# Side-chain replacements in a nanobody directed at a phage tail fiber protein

A leucine on one strand of the target lay where the nanobody's CDR2 and CDR3 loops converged. The target was a putative tail fiber protein from an unclassified Caudoviricetes phage, possibly a single domain of it. All structures and binding outcomes described here came from computation, and none was measured.

Target sequence: MSVLLKNNARTTLATAISSVDTLIRVRVGHGDMFPTPTKPEEWFPVTIEDESGNIEVCRASLRNGDAISVQRGAEGSQARAFIAGAAVELRLTAGALADLKGMGGAGKLLLNITDAKLEGQ

Starting nanobody sequence: QVQLQESGGGLVQPGGSLRLSCTASESISSLSVVGWYRQISGKERELVARILIKYSRIDYSDSVKGRFTITRDNTKNTVYLQMNSLKRGDTAVYYCNAVKLGEYSASNIWGQGTQVTVSS

A model of the two together, with the target as the first chain:
Amino acid sequence: MSVLLKNNARTTLATAISSVDTLIRVRVGHGDMFPTPTKPEEWFPVTIEDESGNIEVCRASLRNGDAISVQRGAEGSQARAFIAGAAVELRLTAGALADLKGMGGAGKLLLNITDAKLEGQ
Amino acid sequence: QVQLQESGGGLVQPGGSLRLSCTASESISSLSVVGWYRQISGKERELVARILIKYSRIDYSDSVKGRFTITRDNTKNTVYLQMNSLKRGDTAVYYCNAVKLGEYSASNIWGQGTQVTVSS
């Protein structure tokens, strides 16, 4: 997997979602604040938070304009309903950090061949 | 709107196999995501397997990796879920799901569901 990050990706839900909806719509014109996956391994984290402090972490795999296809309830969070206006943000999550460590560990792997048994891991 | 029709559910013993089918009313190639979810009684619907069509990337839930295989047949507009080594915990209603993303429009489509029961 290859995580994509982008500064200042913050908006709100344009439409309500149920706990099983795999499609998030953000405010018109705000989709461009978020990355566009172009390769099958690419993804970005999406956090949804409402005024009551309920938080869900999602994984986005596709975006076209303001529409984002996600996997719900990621990283130990629970899928739930959110009303329109709930915050939708790209936050650096534990899963995103774990994915970056896999990508950013090349310096240690280049200097330490004892990890060669791990296939590009 | 795209319509999805599931089939292939039924009763099977633990360790057995079933193959589910989901036929779409339009070309699979025009969709963004097609896959399978399941709802175990008393629980929320959960991902089983999905295909990101543009990339031919397949995502499996951890609970089914190595046992279930999702495939597609574009000539029949059909996606299959081959379920092997079935366990009692796989008993659920299985739903086909499709996502179609446009620049300014999007839809999230569900089939009616097909029951899979694993019991001896």
């Amino acid at each position: 997997m290859s995580v994509l990050l982008k500064n200042n990706a913050r908006t709100t839900l344009a439409t309500a979602i149920s706990s099983v909806d795999t499609l998030i719509r953000v405010r018109v014109g705000h989709g461009d604040m978020f990355p566009t996956p172009t390769k099958p391994e690419e993804w970005f984290p999406v956090t949804i938070e409402d005024e009551s402090g309920n938080i869900e972490v999602c994984r986005a795999s596709l975006r076209n304009g303001d529409a984002i296809s996600v996997q719900r309830g990621a990283e130990g969070s629970q899928a739930r309903a959110f009303i329109a206006g709930a915050a939708v943000e790209l936050r650096l999550t534990a899963g995103a950090l774990a994915d970056l460590k896999g990508m950013g560990g090349a310096g240690k792997l280049l200097l330490n061949i004892t990890d060669a048994k791990l296939e590009g891991q | 709107q795209v319509q999805l029709q599931e089939s292939g559910g039924g009763l099977v013993q633990p360790g057995g196999s079933l193959r589910l089918s989901c036929t779409a009313s339009e070309s699979i190639s025009s969709l963004s995501v097609v896959g399978w979810y399941r709802q175990i009684s008393g629980k929320e619907r959960e991902l089983v397997a999905r295909i990101l069509i543009k990339y031919s990337r397949i995502d499996y839930s951890d609970s089914v990796k190595g046992r279930f295989t999702i495939t597609r047949d574009n000539t029949k507009n059909t996606v299959y879920l081959q379920m092997n080594s079935l366990k009692r915990g796989d008993t659920a209603v299985y739903y086909c799901n499709a996502v179609k993303l446009g620049e300014y429009s999007a839809s999230n489509i569900w089939g009616q569901g097909t029951q899979v029961t694993v019991s001896s």

Residues are numbered sequentially along each chain, without an antibody numbering scheme. In the starting model, the binder's CDR2 reached target Ser61, Leu62 and the loop from Pro37 to Pro40. Its CDR3 lay against the strands bearing target Leu23, Arg25, Leu62, Asn64 and Ala67, while its framework met target Ser19, Val20 and Thr22. All replacements were in the binder, and each mutant was made from, and compared with, the best design so far.

## Leu52→Pro

According to the model, Leu52→Pro likely weakened binding greatly. The CDR2 leucine had rested against target Leu62, whereas the mutant could not be placed reliably. Proline has less reach and no backbone NH, so it may have both withdrawn that hydrophobic contact and distorted the loop. Leu52 was retained.

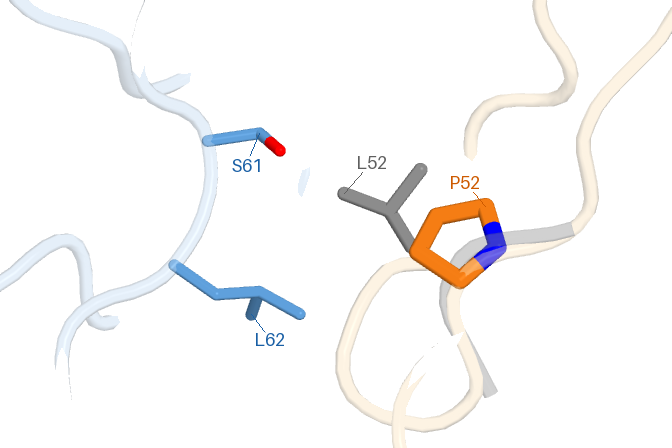
Leu52→Pro overlaid on the earlier pose, with the old side chain in gray, the new one in orange and target Ser61 and Leu62 in blue. Dashes in these pictures mark polar contacts in a single prediction; the discussion ignores those that don't recur across predictions.

## Ser56→Gly, Val99→Gln and Asn108→Ser

Together, Ser56→Gly, Val99→Gln and Asn108→Ser tended to improve predicted binding, and all were carried forward. In CDR3, Val99 had only grazed the target, but the longer, polar glutamine hydrogen-bonded to target Ser69 and to the side chain and backbone of Thr22. Ser108 gave up the asparagine's hydrogen bonds to target Asp21 and Thr22 while staying against Leu23.

Position 56 in CDR2 made no lasting contact in either form, and binder Arg50 gained contact with target Gln71. The glutamine's bonds offered a plausible explanation, although no replacement was isolated.

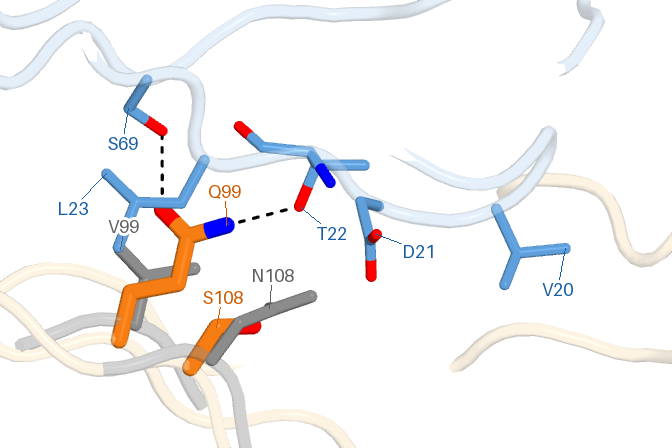
Asn108→Ser and Val99→Gln with target Val20, Asp21, Thr22, Leu23 and Ser69.

## Ser108→Gly

The Ser108→Gly change was predicted to hurt binding severely and was discarded. Serine had lain against target Leu23, and no dependable complex emerged without it. Glycine removes the side chain and frees the backbone, which may have loosened the end of CDR3.

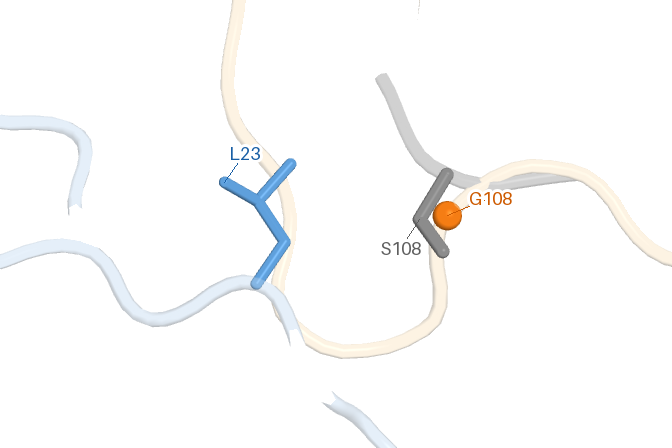
Ser108→Gly overlaid on the earlier pose beside target Leu23.

## Leu101→Ser

Taken on its own, Leu101→Ser appeared strongly to disfavor binding in the model. The CDR3 leucine had nestled among target Leu23, Leu62, Ala67 and Ser69, with its backbone hydrogen-bonded to Asn64. The mutant's position was uncertain, presumably because a small polar group could not cover this largely hydrophobic patch. Leucine stayed.

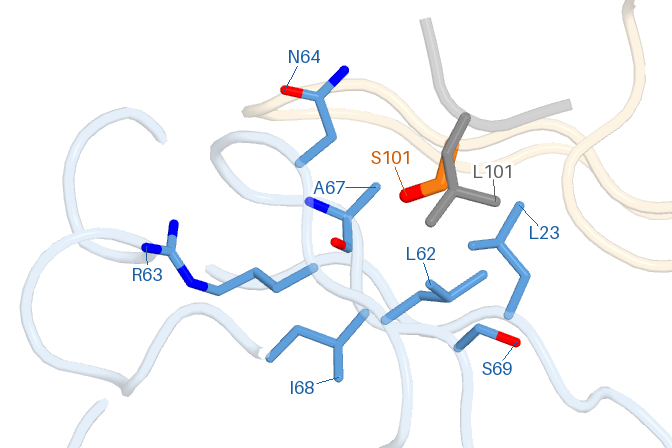
Leu101→Ser overlaid on the earlier pose among target Leu23, Leu62, Asn64, Ala67 and Ser69.

## Arg57→Ala, Gly102→Leu and Ser107→Met

The computed verdict on Arg57→Ala, Gly102→Leu and Ser107→Met was an impaired binder, which was not kept. In CDR2, alanine still touched target Pro40 but lost the arginine's hydrogen bond to that residue's backbone and its contact with Met1. In CDR3, Leu102 merely brushed target Asn64, and Met107 skimmed Leu23 and Arg25.

Binder Arg50 exchanged target Gln71 for a hydrogen bond to Ser69, binder Leu52 gained target Ser61, and binder Tyr55 lost target Lys39. Shortening the arginine was a plausible but unisolated cause.

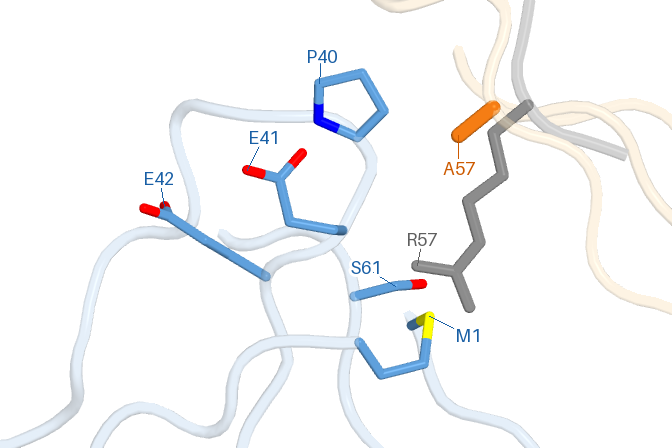
Arg57→Ala with target Met1, Pro40, Glu41, Glu42 and Ser61.

## Arg50→Gly, Tyr55→Ala and Glu103→Asp

With Arg50→Gly, Tyr55→Ala and Glu103→Asp, predicted affinity fell sharply, and the mutant was dropped. Arg50 in CDR2 had hydrogen-bonded to target Ser61 and touched Gln71. Tyr55 had spanned target Thr38, Lys39, Pro40 and Leu62 and bonded to the Pro37 backbone, while Glu103 in CDR3 scarcely reached target Asn64. No reliable arrangement was found, perhaps because two well-engaged side chains were truncated at once.

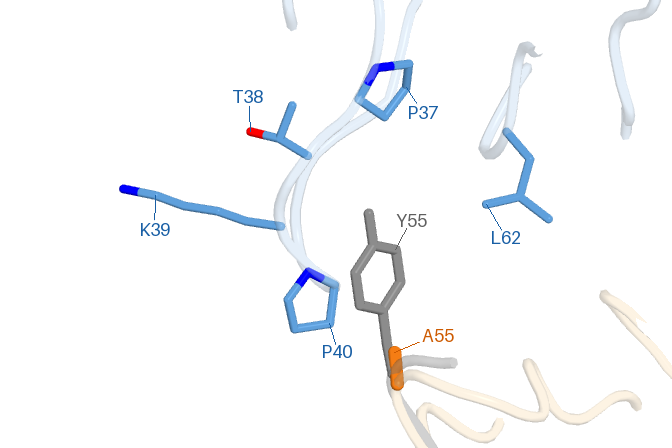
Tyr55→Ala overlaid on the earlier pose beside target Pro37 to Pro40 and Leu62.

## Tyr55→Asp

The model indicated that Tyr55→Asp likely diminished binding substantially, so tyrosine remained. Its contacts with the target's Pro37 to Pro40 loop gave way to an ill-defined complex. Despite the nearby target Lys39, a short carboxylate may have been costly to strip of water against this proline-containing surface.

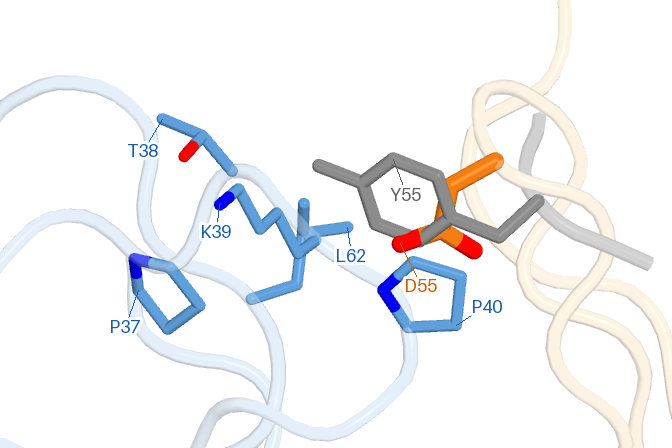
Tyr55→Asp with target Pro37, Thr38, Lys39, Pro40 and Leu62.

## Leu101→Phe

Leu101→Phe tended to worsen predicted binding markedly and was rejected. Phenylalanine preserved hydrophobicity, yet the model could not settle the mutant on the target. Given the serine result, the space among target Leu23, Leu62 and Ala67 seemed to require a particular shape as well, which a rigid ring may have exceeded.

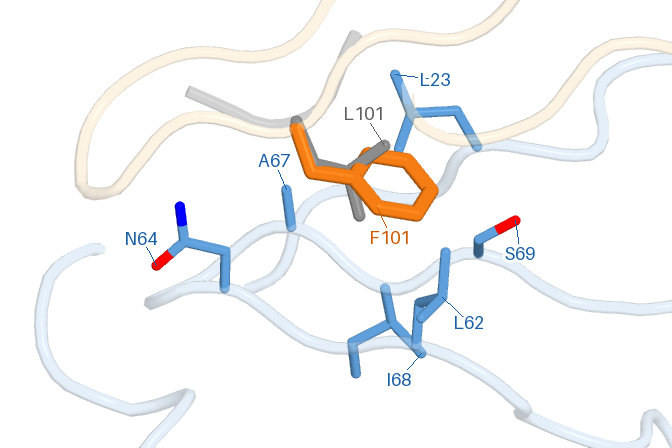
Leu101→Phe overlaid on the earlier pose among target Leu23, Leu62, Ala67, Ile68 and Ser69.

## Tyr55→Thr

The Tyr55→Thr change helped computed binding and was adopted. Threonine stayed against target Lys39 and Pro40 but relinquished Thr38, Leu62 and the hydrogen bond to Pro37. Around it, binder Arg50 traded target Gln71 for a hydrogen bond to Ser69, binder Leu52 moved from target Leu62 to Ser61, and binder Arg57 also reached target Ser61.

The aromatic ring was thus dispensable. A compact, uncharged side chain with a methyl group may have let CDR2 settle better, without the charge penalty inferred for aspartate.

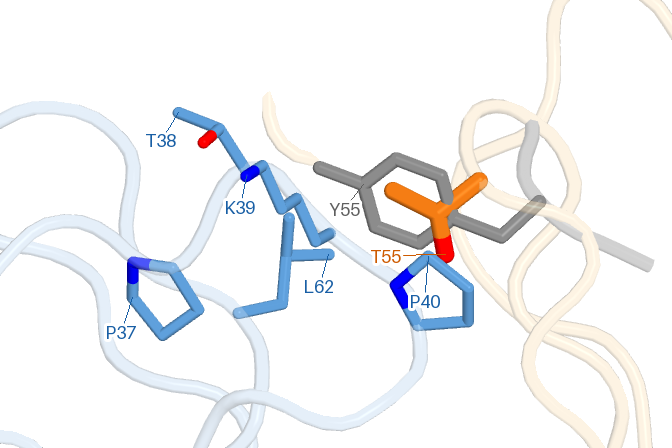
Tyr55→Thr with target Pro37, Thr38, Lys39, Pro40 and Leu62.

## Glu103→Pro

By itself, Glu103→Pro appeared to favor binding in the model and was carried forward. Both residues only grazed target Asn64, so contacts did not explain the gain. Proline may have stiffened CDR3 in a suitable conformation.

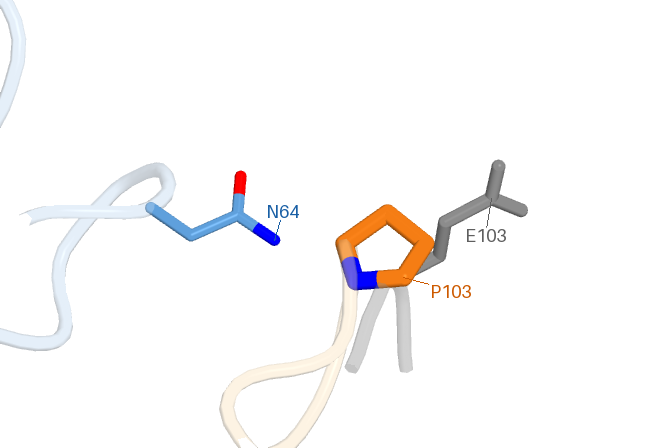
Glu103→Pro beside target Asn64.

## Leu52→Ile and Lys54→Pro

For Leu52→Ile with Lys54→Pro, the predicted verdict was an improved binder, which became the best design so far. Isoleucine returned position 52 from target Ser61 to Leu62. Proline also settled against target Leu62, whereas the lysine had made no sustained contact. Fuller nonpolar coverage of that leucine probably helped, although the contributions of the two CDR2 replacements could not be separated.

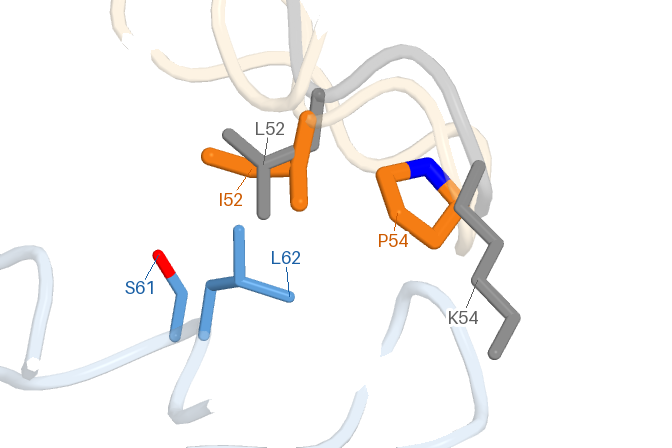
Leu52→Ile and Lys54→Pro with target Ser61 and Leu62.

## Arg57→Val, Leu101→Phe and Gly102→Lys

Combining Arg57→Val, Leu101→Phe and Gly102→Lys decreased predicted affinity greatly, and none was kept. Arg57 had touched target Met1, Pro40 and Ser61, Leu101 had lain among target Leu23, Leu62, Ala67 and Ile68, and Gly102 had brushed target Asn64. The mutant had no convincing placement. Phenylalanine had already been damaging alone and may have sufficed here.

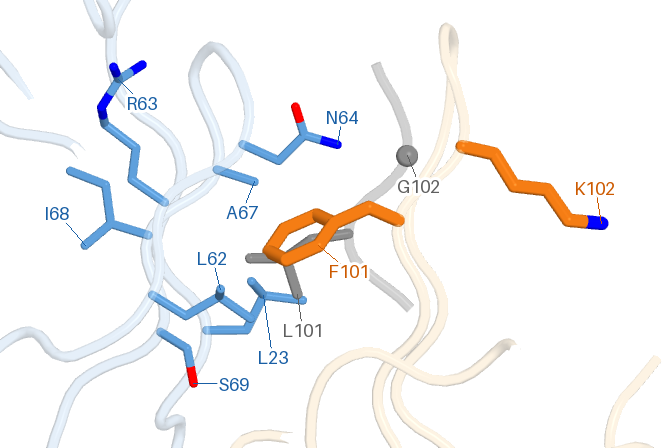
Leu101→Phe and Gly102→Lys overlaid on the earlier pose near target Leu23, Leu62, Asn64 and Ala67.

## Thr55→Met, Arg57→Val and Ser108→Trp

The model suggested that Thr55→Met, Arg57→Val and Ser108→Trp together weakened binding drastically, and the set was discarded. Thr55 had by then been resting on target Thr38, Lys39 and Pro40, while Ser108 only skimmed target Leu23. The new complex was unresolved. Valine could not supply the arginine's hydrogen bond to the target Pro40 backbone, and the larger residues may have caused crowding, but no single cause was established.

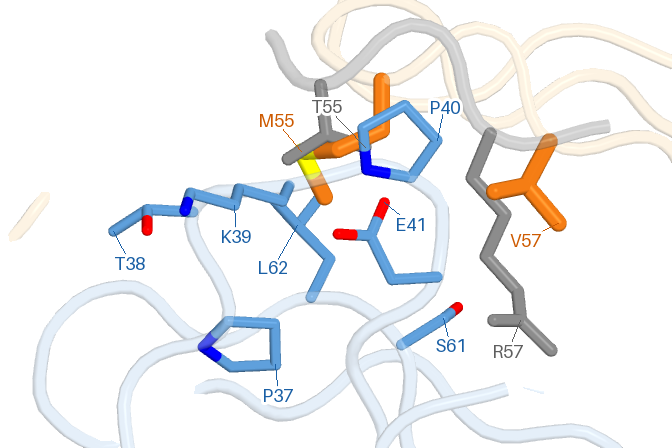
Thr55→Met and Arg57→Val with target Pro37 to Glu41, Ser61 and Leu62.

## Leu101→Asp

Leu101→Asp tended to worsen modelled binding severely, and leucine was again retained. No trustworthy arrangement replaced its contacts with target Leu23, Leu62, Ala67 and Ile68. Aspartate branches like leucine but is charged, so this result, alongside serine and phenylalanine, suggested a need for both nonpolar character and close fit.

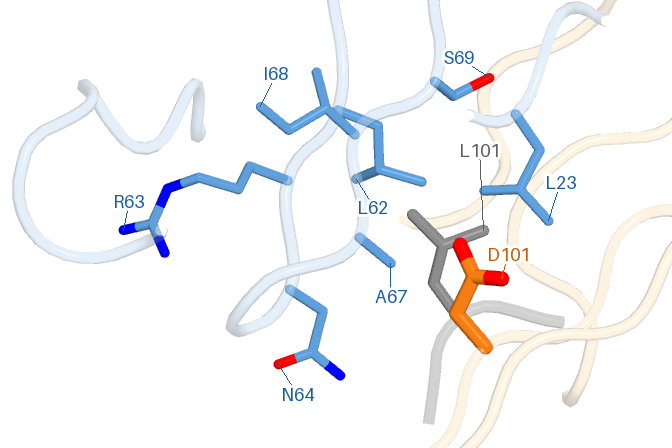
Leu101→Asp overlaid on the earlier pose among target Leu23, Leu62, Asn64, Ala67 and Ile68.

## Lys100→Thr, Gly102→Asp and Ser107→Ala

The combined Lys100→Thr, Gly102→Asp and Ser107→Ala change was about neutral for predicted binding and was not adopted. Unlike the lysine, Thr100 lightly touched target Leu23. Asp102 still grazed target Asn64, and Ala107 brushed Leu23 but no longer Arg25. Binder Leu101 gained target Arg63, while binder Ala106 lost target Leu23. These CDR3 adjustments were apparently minor or offsetting.

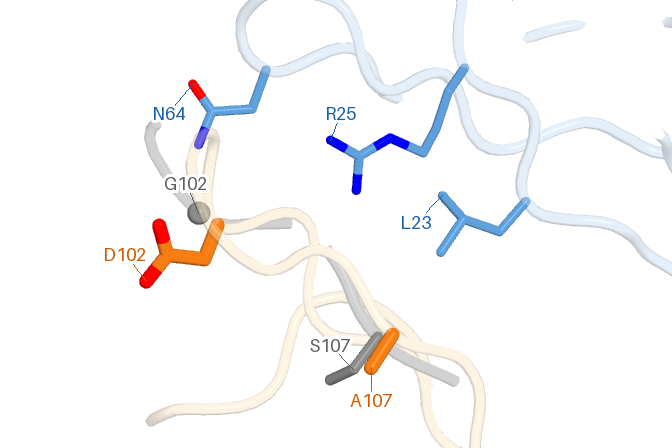
Ser107→Ala and Gly102→Asp with target Leu23, Arg25 and Asn64.

## Gly102→Asp

In isolation, Gly102→Asp appeared essentially binding-neutral in the model, so glycine stayed. Aspartate kept the glancing contact with target Asn64 and approached Arg25 without a predicted salt bridge. Its charge was probably tolerated because it lay at the interface's edge.

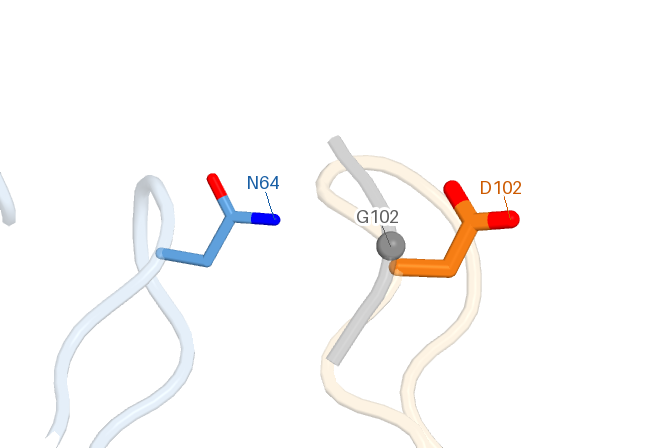
Gly102→Asp beside target Asn64.

## Tyr104→Gly and Ser107→Ala

The computed verdict on Tyr104→Gly with Ser107→Ala was a roughly equivalent binder, and neither was retained. Position 104 in CDR3 did not consistently reach the target in either form, and Ala107 lost only a faint touch on target Arg25. Neither original side chain seemed to contribute much.

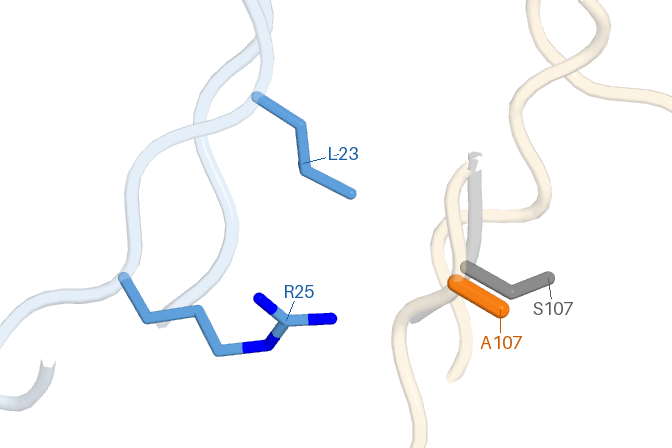
Ser107→Ala with target Leu23 and Arg25.

## The resulting design

The best design overall carried Leu52→Ile, Lys54→Pro, Tyr55→Thr, Ser56→Gly, Val99→Gln, Glu103→Pro and Asn108→Ser. It was predicted to bind far better than the starting nanobody, with a confidently modelled interface.

Final nanobody sequence: QVQLQESGGGLVQPGGSLRLSCTASESISSLSVVGWYRQISGKERELVARIIIPTGRIDYSDSVKGRFTITRDNTKNTVYLQMNSLKRGDTAVYYCNAQKLGPYSASSIWGQGTQVTVSS

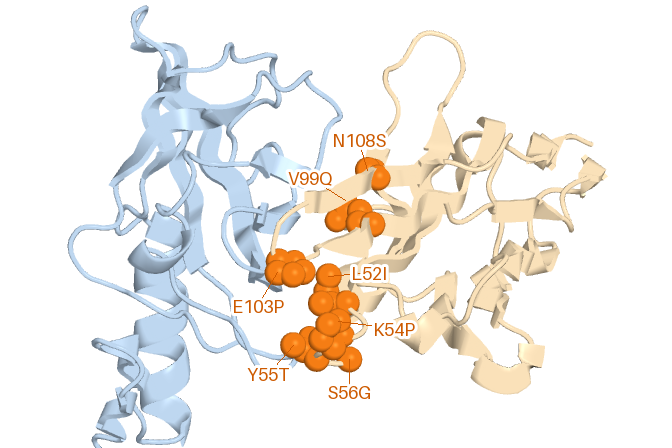
The final complex, with the target in pale blue, the binder in pale orange and side chains differing from the start as orange spheres.

## What the predictions favored

The predictions favored close-fitting nonpolar side chains around target Leu62: binder Leu101, which also met target Leu23, Ala67 and Ile68, and the binder pair Ile52 and Pro54. They favored compact, uncharged threonine at binder position 55 against target Thr38 to Pro40, and proline at binder position 103, possibly for loop shape.

Long polar side chains surrounded this center, although none was tested alone. Binder Gln99 hydrogen-bonded to target Thr22 and Ser69, binder Arg50 to target Ser61, Ser69 and the Val70 backbone, and binder Arg57 to the target Pro40 backbone. The backbones of binder Leu101 and Ala106 bonded to target Asn64 and Arg25, respectively, while framework Tyr37 and Glu44 bonded to target Thr22 and Ser19.

Binder positions 100, 102, 104 and 107 accepted some variation without predicted gain. The predictions disfavored serine, aspartate or phenylalanine at 101, proline at 52, aspartate at 55, glycine at 108, and every combination that removed Arg50 or Arg57.